# Substitutions in a minibinder against ribosomal protein uL10

The target was large ribosomal subunit protein uL10 from Pelagibacter ubique: MNKEQKKNYISEMETQFQNNEAVMVTHYQGLTMSQLDELRAQMREHGIKFTITKNRITKIALEKTKCKELSNLFTGATAVAFSNDAIISARILSKFAKTNESLKLLGGIMGNEVLDQAAVQNVANLPTLDEARANLVGILATPASKLVSILLARSEKMSSLSPENS

The starting design was a 77-residue minibinder: SEEESEEFRRELNEVMGFMFQIVDYLNRMDPEFGRQAAREMRRILDEAAKYAGSPEDLRIYEDVASEFRPKLEKILQ

The predicted pose of the binder on its target:
Amino acid sequence: MNKEQKKNYISEMETQFQNNEAVMVTHYQGLTMSQLDELRAQMREHGIKFTITKNRITKIALEKTKCKELSNLFTGATAVAFSNDAIISARILSKFAKTNESLKLLGGIMGNEVLDQAAVQNVANLPTLDEARANLVGILATPASKLVSILLARSEKMSSLSPENS
Amino acid sequence: SEEESEEFRRELNEVMGFMFQIVDYLNRMDPEFGRQAAREMRRILDEAAKYAGSPEDLRIYEDVASEFRPKLEKILQ
């Protein structure tokens, strides 16, 4: 790339890193052209910009953005998903990775929160806004029941540890 | 024991953290709906506390909950 092309790339990437609610970083080495095209089609269907990145100049673009903490993820064959909904993008990537093992989720940002690899997987499991609007009480009932179960199990365990023969 | 109390605390924190992650996401996407979700989580935290089997268990429960209750109130303001 010549000097002007590098400046244009940096400017475009700065805009994407700064203006998107969600940024997800992946490793795509080993994906076939057909697999990569399918992922791009799914991303396009949901309005998600999926871009193969040039590590050195992408790291330069990161420095002036909220995404600078992601700099260490940009090694090897990297690609980035830019979206306004972290759950939808994380879910597409997670599902695709389950059937296309060459795709690795490295981390990302949701709002201003930096996500490591495990955190991206957890975000993929969260209910979307539409799902939550449909059944907020039901969605929260599962963790609510778990919370009660933890308290009851603790109470039972503490009871069994009491000195009963004294 | 300290080990059993730390496991209890960790399990509580995992569930409360998961619930708050949902609430926080919803609040960023739709603040009015996020307030509804925050009210629901606050109600759940209050109701679940009644299942603590001892004053010590309740104390540990509320200590973990103290990480999340101020965050919920901030959303609700």

The site ran from a patch around target D85 and I87, through the L126–T128 loop, and along a largely hydrophobic helical stretch from L129 to K157. The binder met it mainly with its first two helices. All structures and changes in binding described here were computed, and none was measured.

## Trial 1: Y51F and A52I

With Y51F and A52I in place, the modelled binder appeared to fall far short of the starting design. In binder helix 2, Y51 had covered target V148, L151 and L152, whereas phenylalanine reached only V148. The adjacent loop isoleucine picked up target L151, but apparently did not compensate. Both substitutions were discarded.

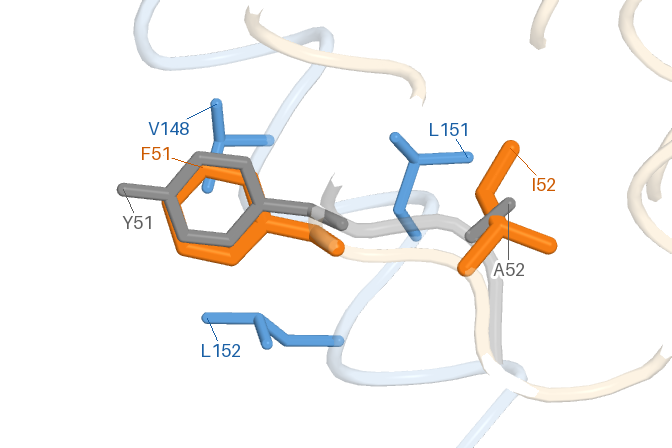
Y51F and A52I beside target V148, L151 and L152, with old side chains gray, new ones orange and target residues blue. Here and below, any dashes link polar atoms that lie close in one sampled model; only those that persist from model to model count as bonds in the text.

## Trial 2: Q21M and I44K

On this prediction, Q21M and I44K made binding weaker than in the starting design. Methionine in helix 1 kept glutamine's contact with target L126. Lysine in helix 2 retained target A144 but lost L140, suggesting that a charged side chain suited this nonpolar patch poorly.

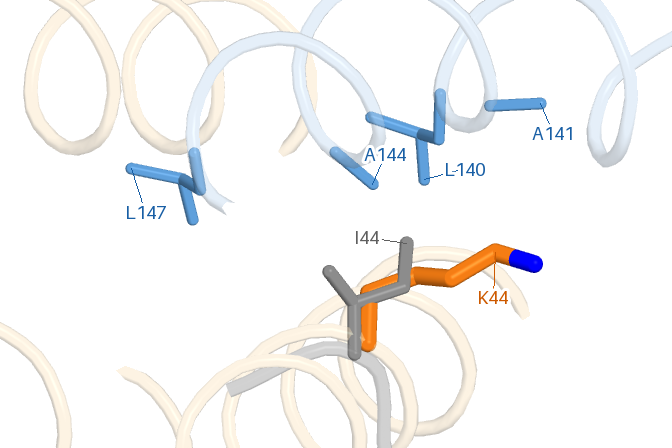
I44K near target L140 and A144.

## Trial 3: Y25H and F33H

It seemed that Y25H and F33H, when placed in the starting design, were unfavorable to predicted binding. Binder Y25, in helix 1, had lain against target I87 and T128 while hydrogen-bonding to D85 and the L129 backbone; histidine kept only I87. In helix 2, F33 had spanned target A132, R133 and L136, of which only R133 remained. The smaller, polar rings probably filled these sites less well.

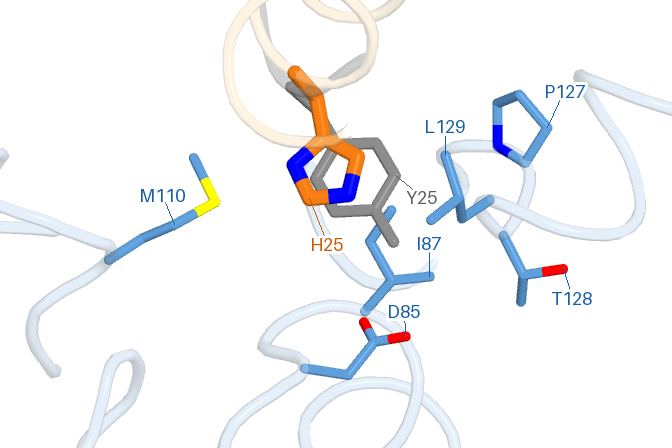
Y25H among target D85, I87, T128 and L129.

## Trial 4: R28K and A52D

According to the model, R28K and A52D probably impaired binding relative to the starting design. Binder R28, in helix 1, had formed a salt bridge with target E21 and touched G111. Lysine held neither despite its positive charge, perhaps lacking arginine's reach. The loop aspartate merely grazed target S155, as alanine had grazed L151.

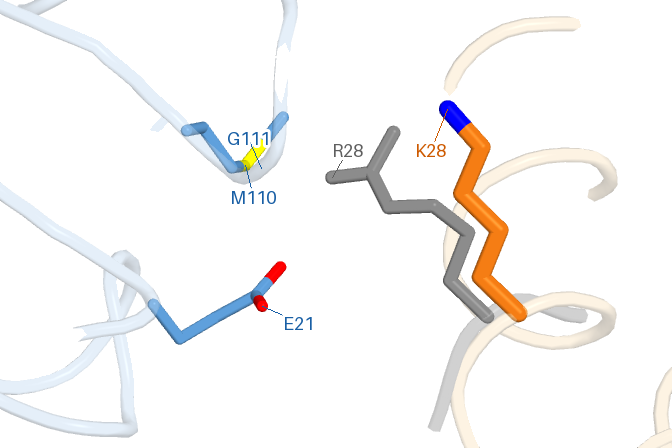
R28K beside target E21 and G111.

## Trial 5: E4K and Y25W

Predicted binding with E4K and Y25W worsened, leaving the starting design ahead. Early in helix 1, lysine lost glutamate's backbone hydrogen bond with target R154 and its contact with K157, plausibly through charge repulsion. Tryptophan kept target I87, reached M110 and L126, and bonded to the P127 backbone, but gave up tyrosine's hydrogen bonds to D85 and L129.

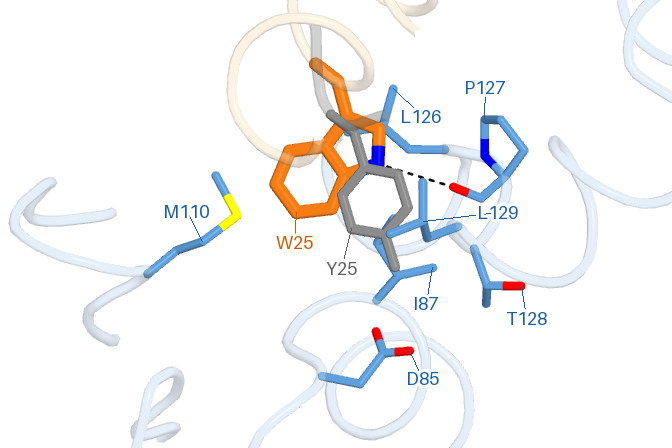
Y25W among target D85, I87, M110, L126 and P127.

## Trial 6: M16R and F18Y

With M16R and F18Y in place, the binder appeared in the prediction to outbind the starting design. Both lay in helix 1. Arginine lost methionine's contact with target L147 and found no stable partner, while tyrosine met target L126 and P143 as phenylalanine had. Binder M41 also replaced I22 against target L140. These contacts did not readily explain the gain. The variant became the best design so far.

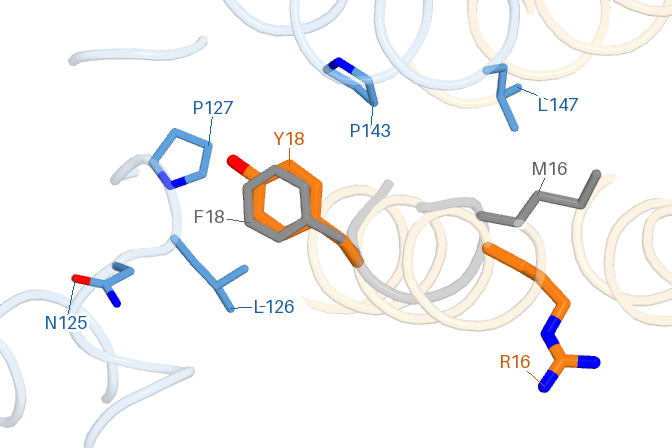
F18Y and M16R with target L126, P143 and L147.

## Trial 7: S1K and I22E

On this prediction, S1K and I22E made binding far weaker than in the best design so far. The variant could not be placed reliably on the target, so its contacts were unknown. Binder S1 had no lasting partner, whereas I22, in helix 1, had rested on target P127. Introducing a carboxylate into those nonpolar surroundings was the likelier cause.

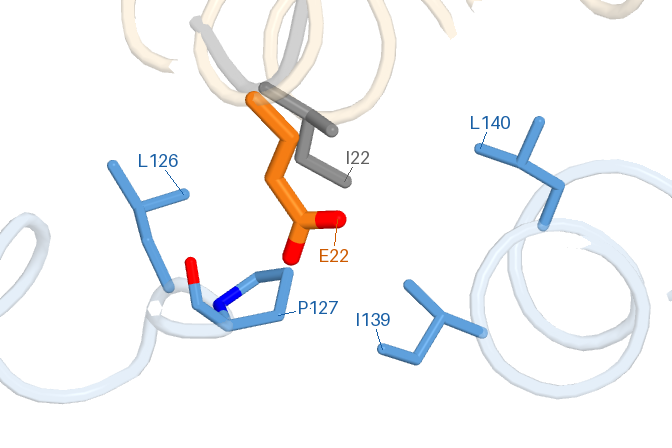
I22E, overlaid on the earlier design's pose, near target P127, I139 and L140.

## Trial 8: Y18F and F33L

It seemed that Y18F and F33L, when placed in the best design so far, were unfavorable to computed binding. The restored phenylalanine still touched target L126 and P143, while leucine kept target A132 and R133 but lost L136. Reduced hydrophobic coverage offered one explanation, although the missing tyrosine hydroxyl may also have mattered.

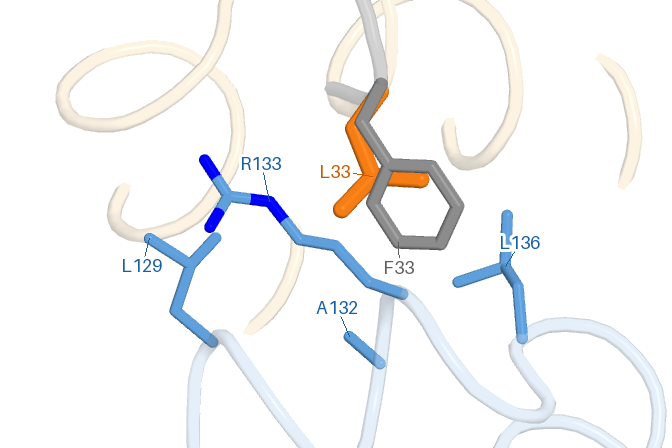
F33L beside target A132, R133 and L136.

## Trial 9: E4D and M29Q

E4D and M29Q probably impaired binding, and the predicted loss against the best design so far was large. The shorter aspartate preserved the backbone hydrogen bond with target R154 but no longer reached K157. At the end of helix 1, glutamine kept methionine's contact with target L129 but lost D85. Nearby binder Y25 lost its bond to the target L129 backbone, so the disturbance may have spread.

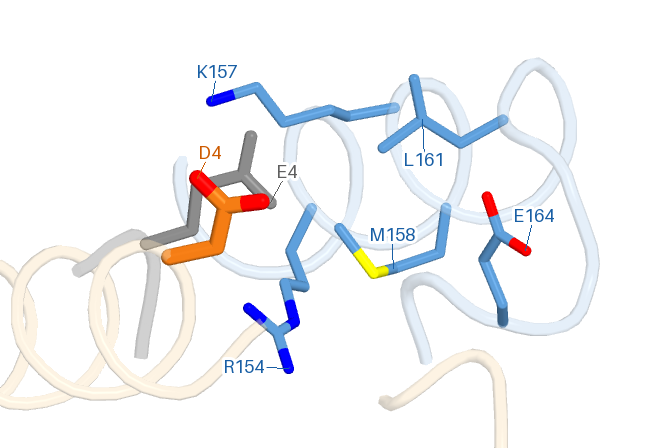
E4D near target R154 and K157.

## Trial 10: S5L and L26F

Modelled binding with S5L and L26F worsened sharply from the best design so far. Both lay in helix 1. Leucine only brushed target R154, to which serine had hydrogen-bonded, while phenylalanine retained target L129 and A132. Binder E4 and Y25 lost their backbone hydrogen bonds with the target, suggesting that the added bulk had shifted the helix.

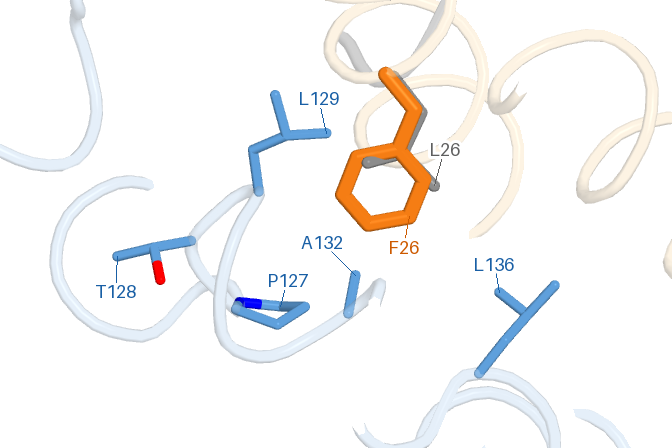
L26F beside target L129 and A132.

## Trial 11: M29L and I44Q

With M29L and I44Q in place, the modelled binder appeared to underperform the best design so far. Glutamine retained target L140 and A144 and added hydrogen bonds to the V137 and A141 backbone. Leucine kept target L129 but lost D85, and binder Y25 again lost part of its hold. The new bonds may not have repaid those losses and the cost of burying an amide.

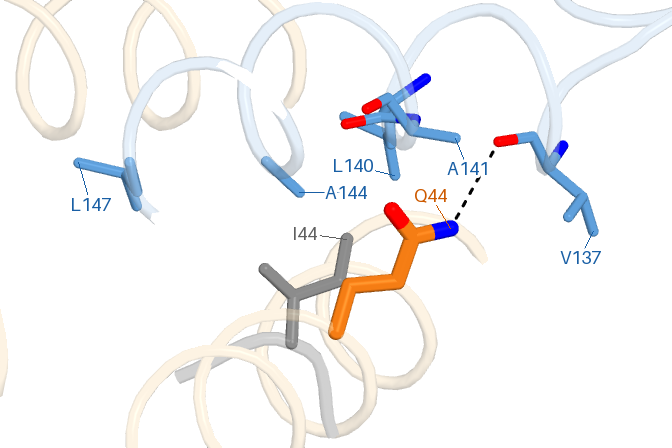
I44Q among target V137, L140, A141 and A144.

## Trial 12: E11S and A37V

On this prediction, E11S and A37V made binding much weaker than in the best design so far. Binder E11, in helix 1, had leaned on target I150, and binder A37, in helix 2, on target L136. Serine may have been too short or valine too bulky, but no dependable arrangement of the complex emerged to settle the matter.

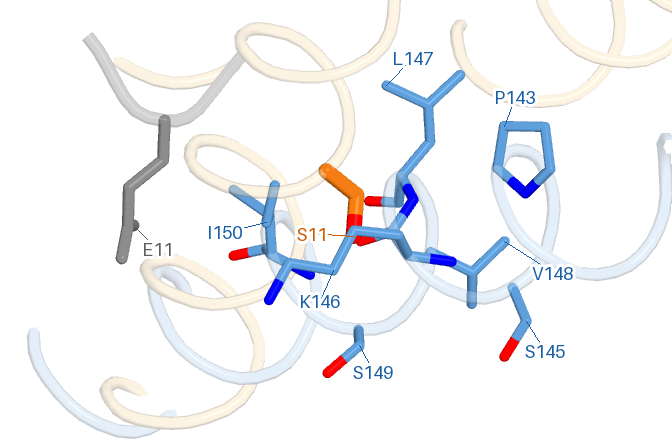
E11S, overlaid on the earlier design's pose, near target K146 and I150.

## Trial 13: M29R and F33L

It seemed that M29R and F33L, when placed in the best design so far, were highly unfavorable to predicted binding. Arginine traded target D85 for a salt bridge with target E21 and a hydrogen bond to the N84 backbone. Leucine held only target A132, and binder Y25 again lost its bond to target L129. The added polar interactions apparently could not replace the original fit.

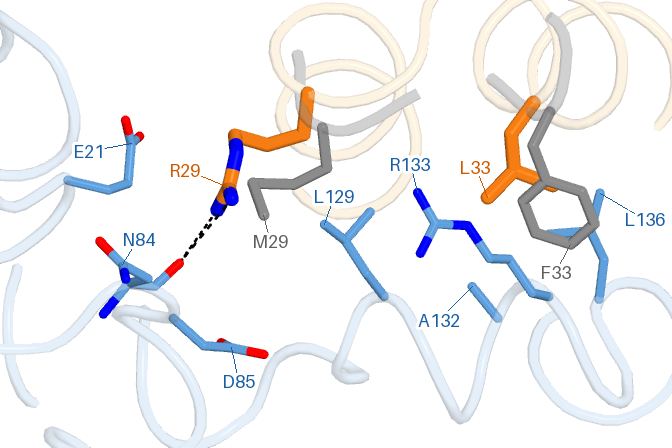
M29R and F33L with target E21, N84, D85, A132 and L136.

## Trial 14: E11L and I44V

By the model's estimate, E11L and I44V probably impaired binding severely relative to the best design so far. The binder's position became too uncertain to assign contacts. Leucine removed a charge from the residue facing target I150, and valine shortened the one facing target L140 and A144. Either change might have been responsible.

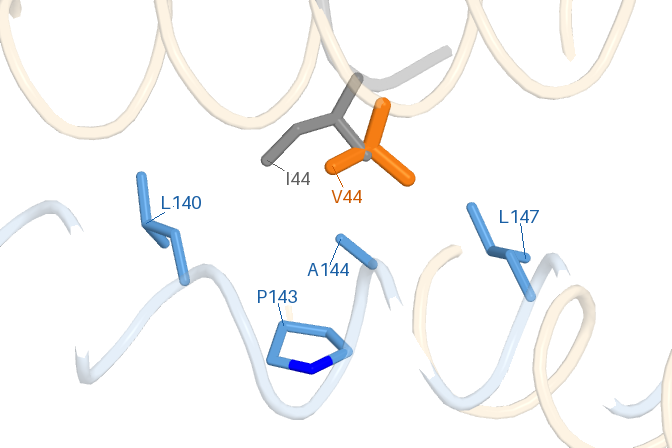
I44V, overlaid on the earlier design's pose, near target L140 and A144.

## Trial 15: S5G and Q21R

Predicted binding with S5G and Q21R improved on the best design so far. Arginine kept the contact with target L126, extended to M110 and formed a salt bridge with E113. Its long aliphatic stem and charged tip plausibly suited this hydrophobic patch with an acidic edge. Glycine gave up serine's hydrogen bond to target R154, making arginine the likelier contributor, though neither was tested alone. Both were carried forward.

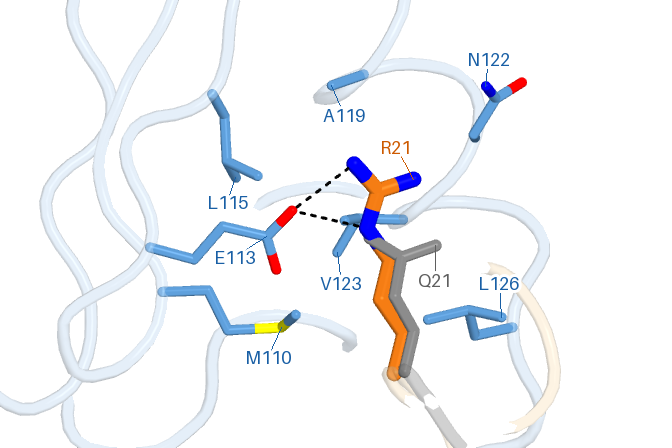
Q21R among target M110, E113 and L126.

## Trial 16: F33I and A48Q

With F33I and A48Q in place, the modelled binder appeared to underperform the best design so far. Isoleucine kept target R133 but lost A132 and L136, as histidine had. In helix 2, glutamine exchanged alanine's contact with target L147 for V148 and a hydrogen bond to the A144 backbone, which may have been too little to offset the missing ring.

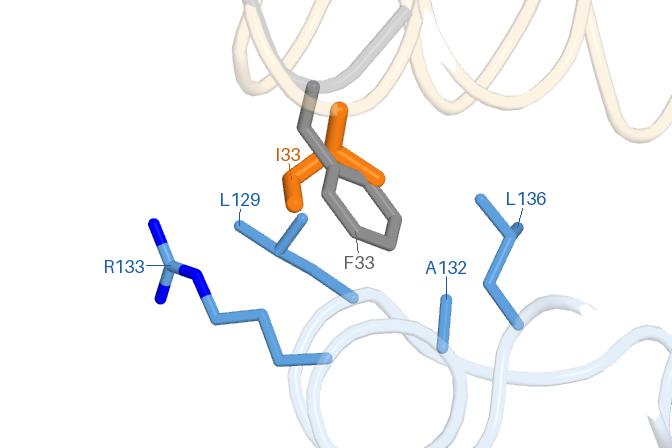
F33I beside target A132, R133 and L136.

## The final design

The best design overall came from trial 15 and carried S5G, M16R, F18Y and Q21R: SEEEGEEFRRELNEVRGYMFRIVDYLNRMDPEFGRQAAREMRRILDEAAKYAGSPEDLRIYEDVASEFRPKLEKILQ

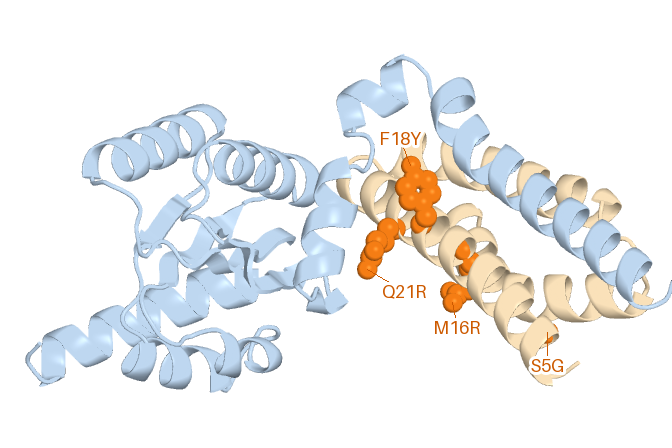
The final complex, with the target pale blue, the binder pale orange and side chains that differ from the start as orange spheres.

## What the target wanted from a binder

The predictions favored a continuous nonpolar face along the target helices. Binder F8, L12, V15 and M19 covered the stretch from target P143 to L151, with binder I44, A48 and Y51 alongside. Isoleucine at binder position 44 fared better than charged, polar or shorter replacements. At position 33, only phenylalanine reached target L136, and variants with histidine, leucine or isoleucine all fell behind.

Around target D85 and L129, the predictions favored a hydrogen-bonding tyrosine at binder position 25 and a flexible methionine at 29, every replacement of which was accompanied by a loosening of that tyrosine's contacts. They also favored complementary charges bordering the nonpolar face: binder R21 with target E113, binder R28 with target E21, binder D30 with target R133, and binder D57 with target R154. Binder Y18 and R16 were preferred as a pair, for reasons that remained unclear.

The models argued against charge at binder positions 22 and 44, added bulk at 26 and 37, and replacement of the glutamates at 4 and 11. Because substitutions came in pairs, each of these preferences remained an inference. In general, the predictions favored new polar interactions when the existing packing around binder Y25 and F33 was left intact.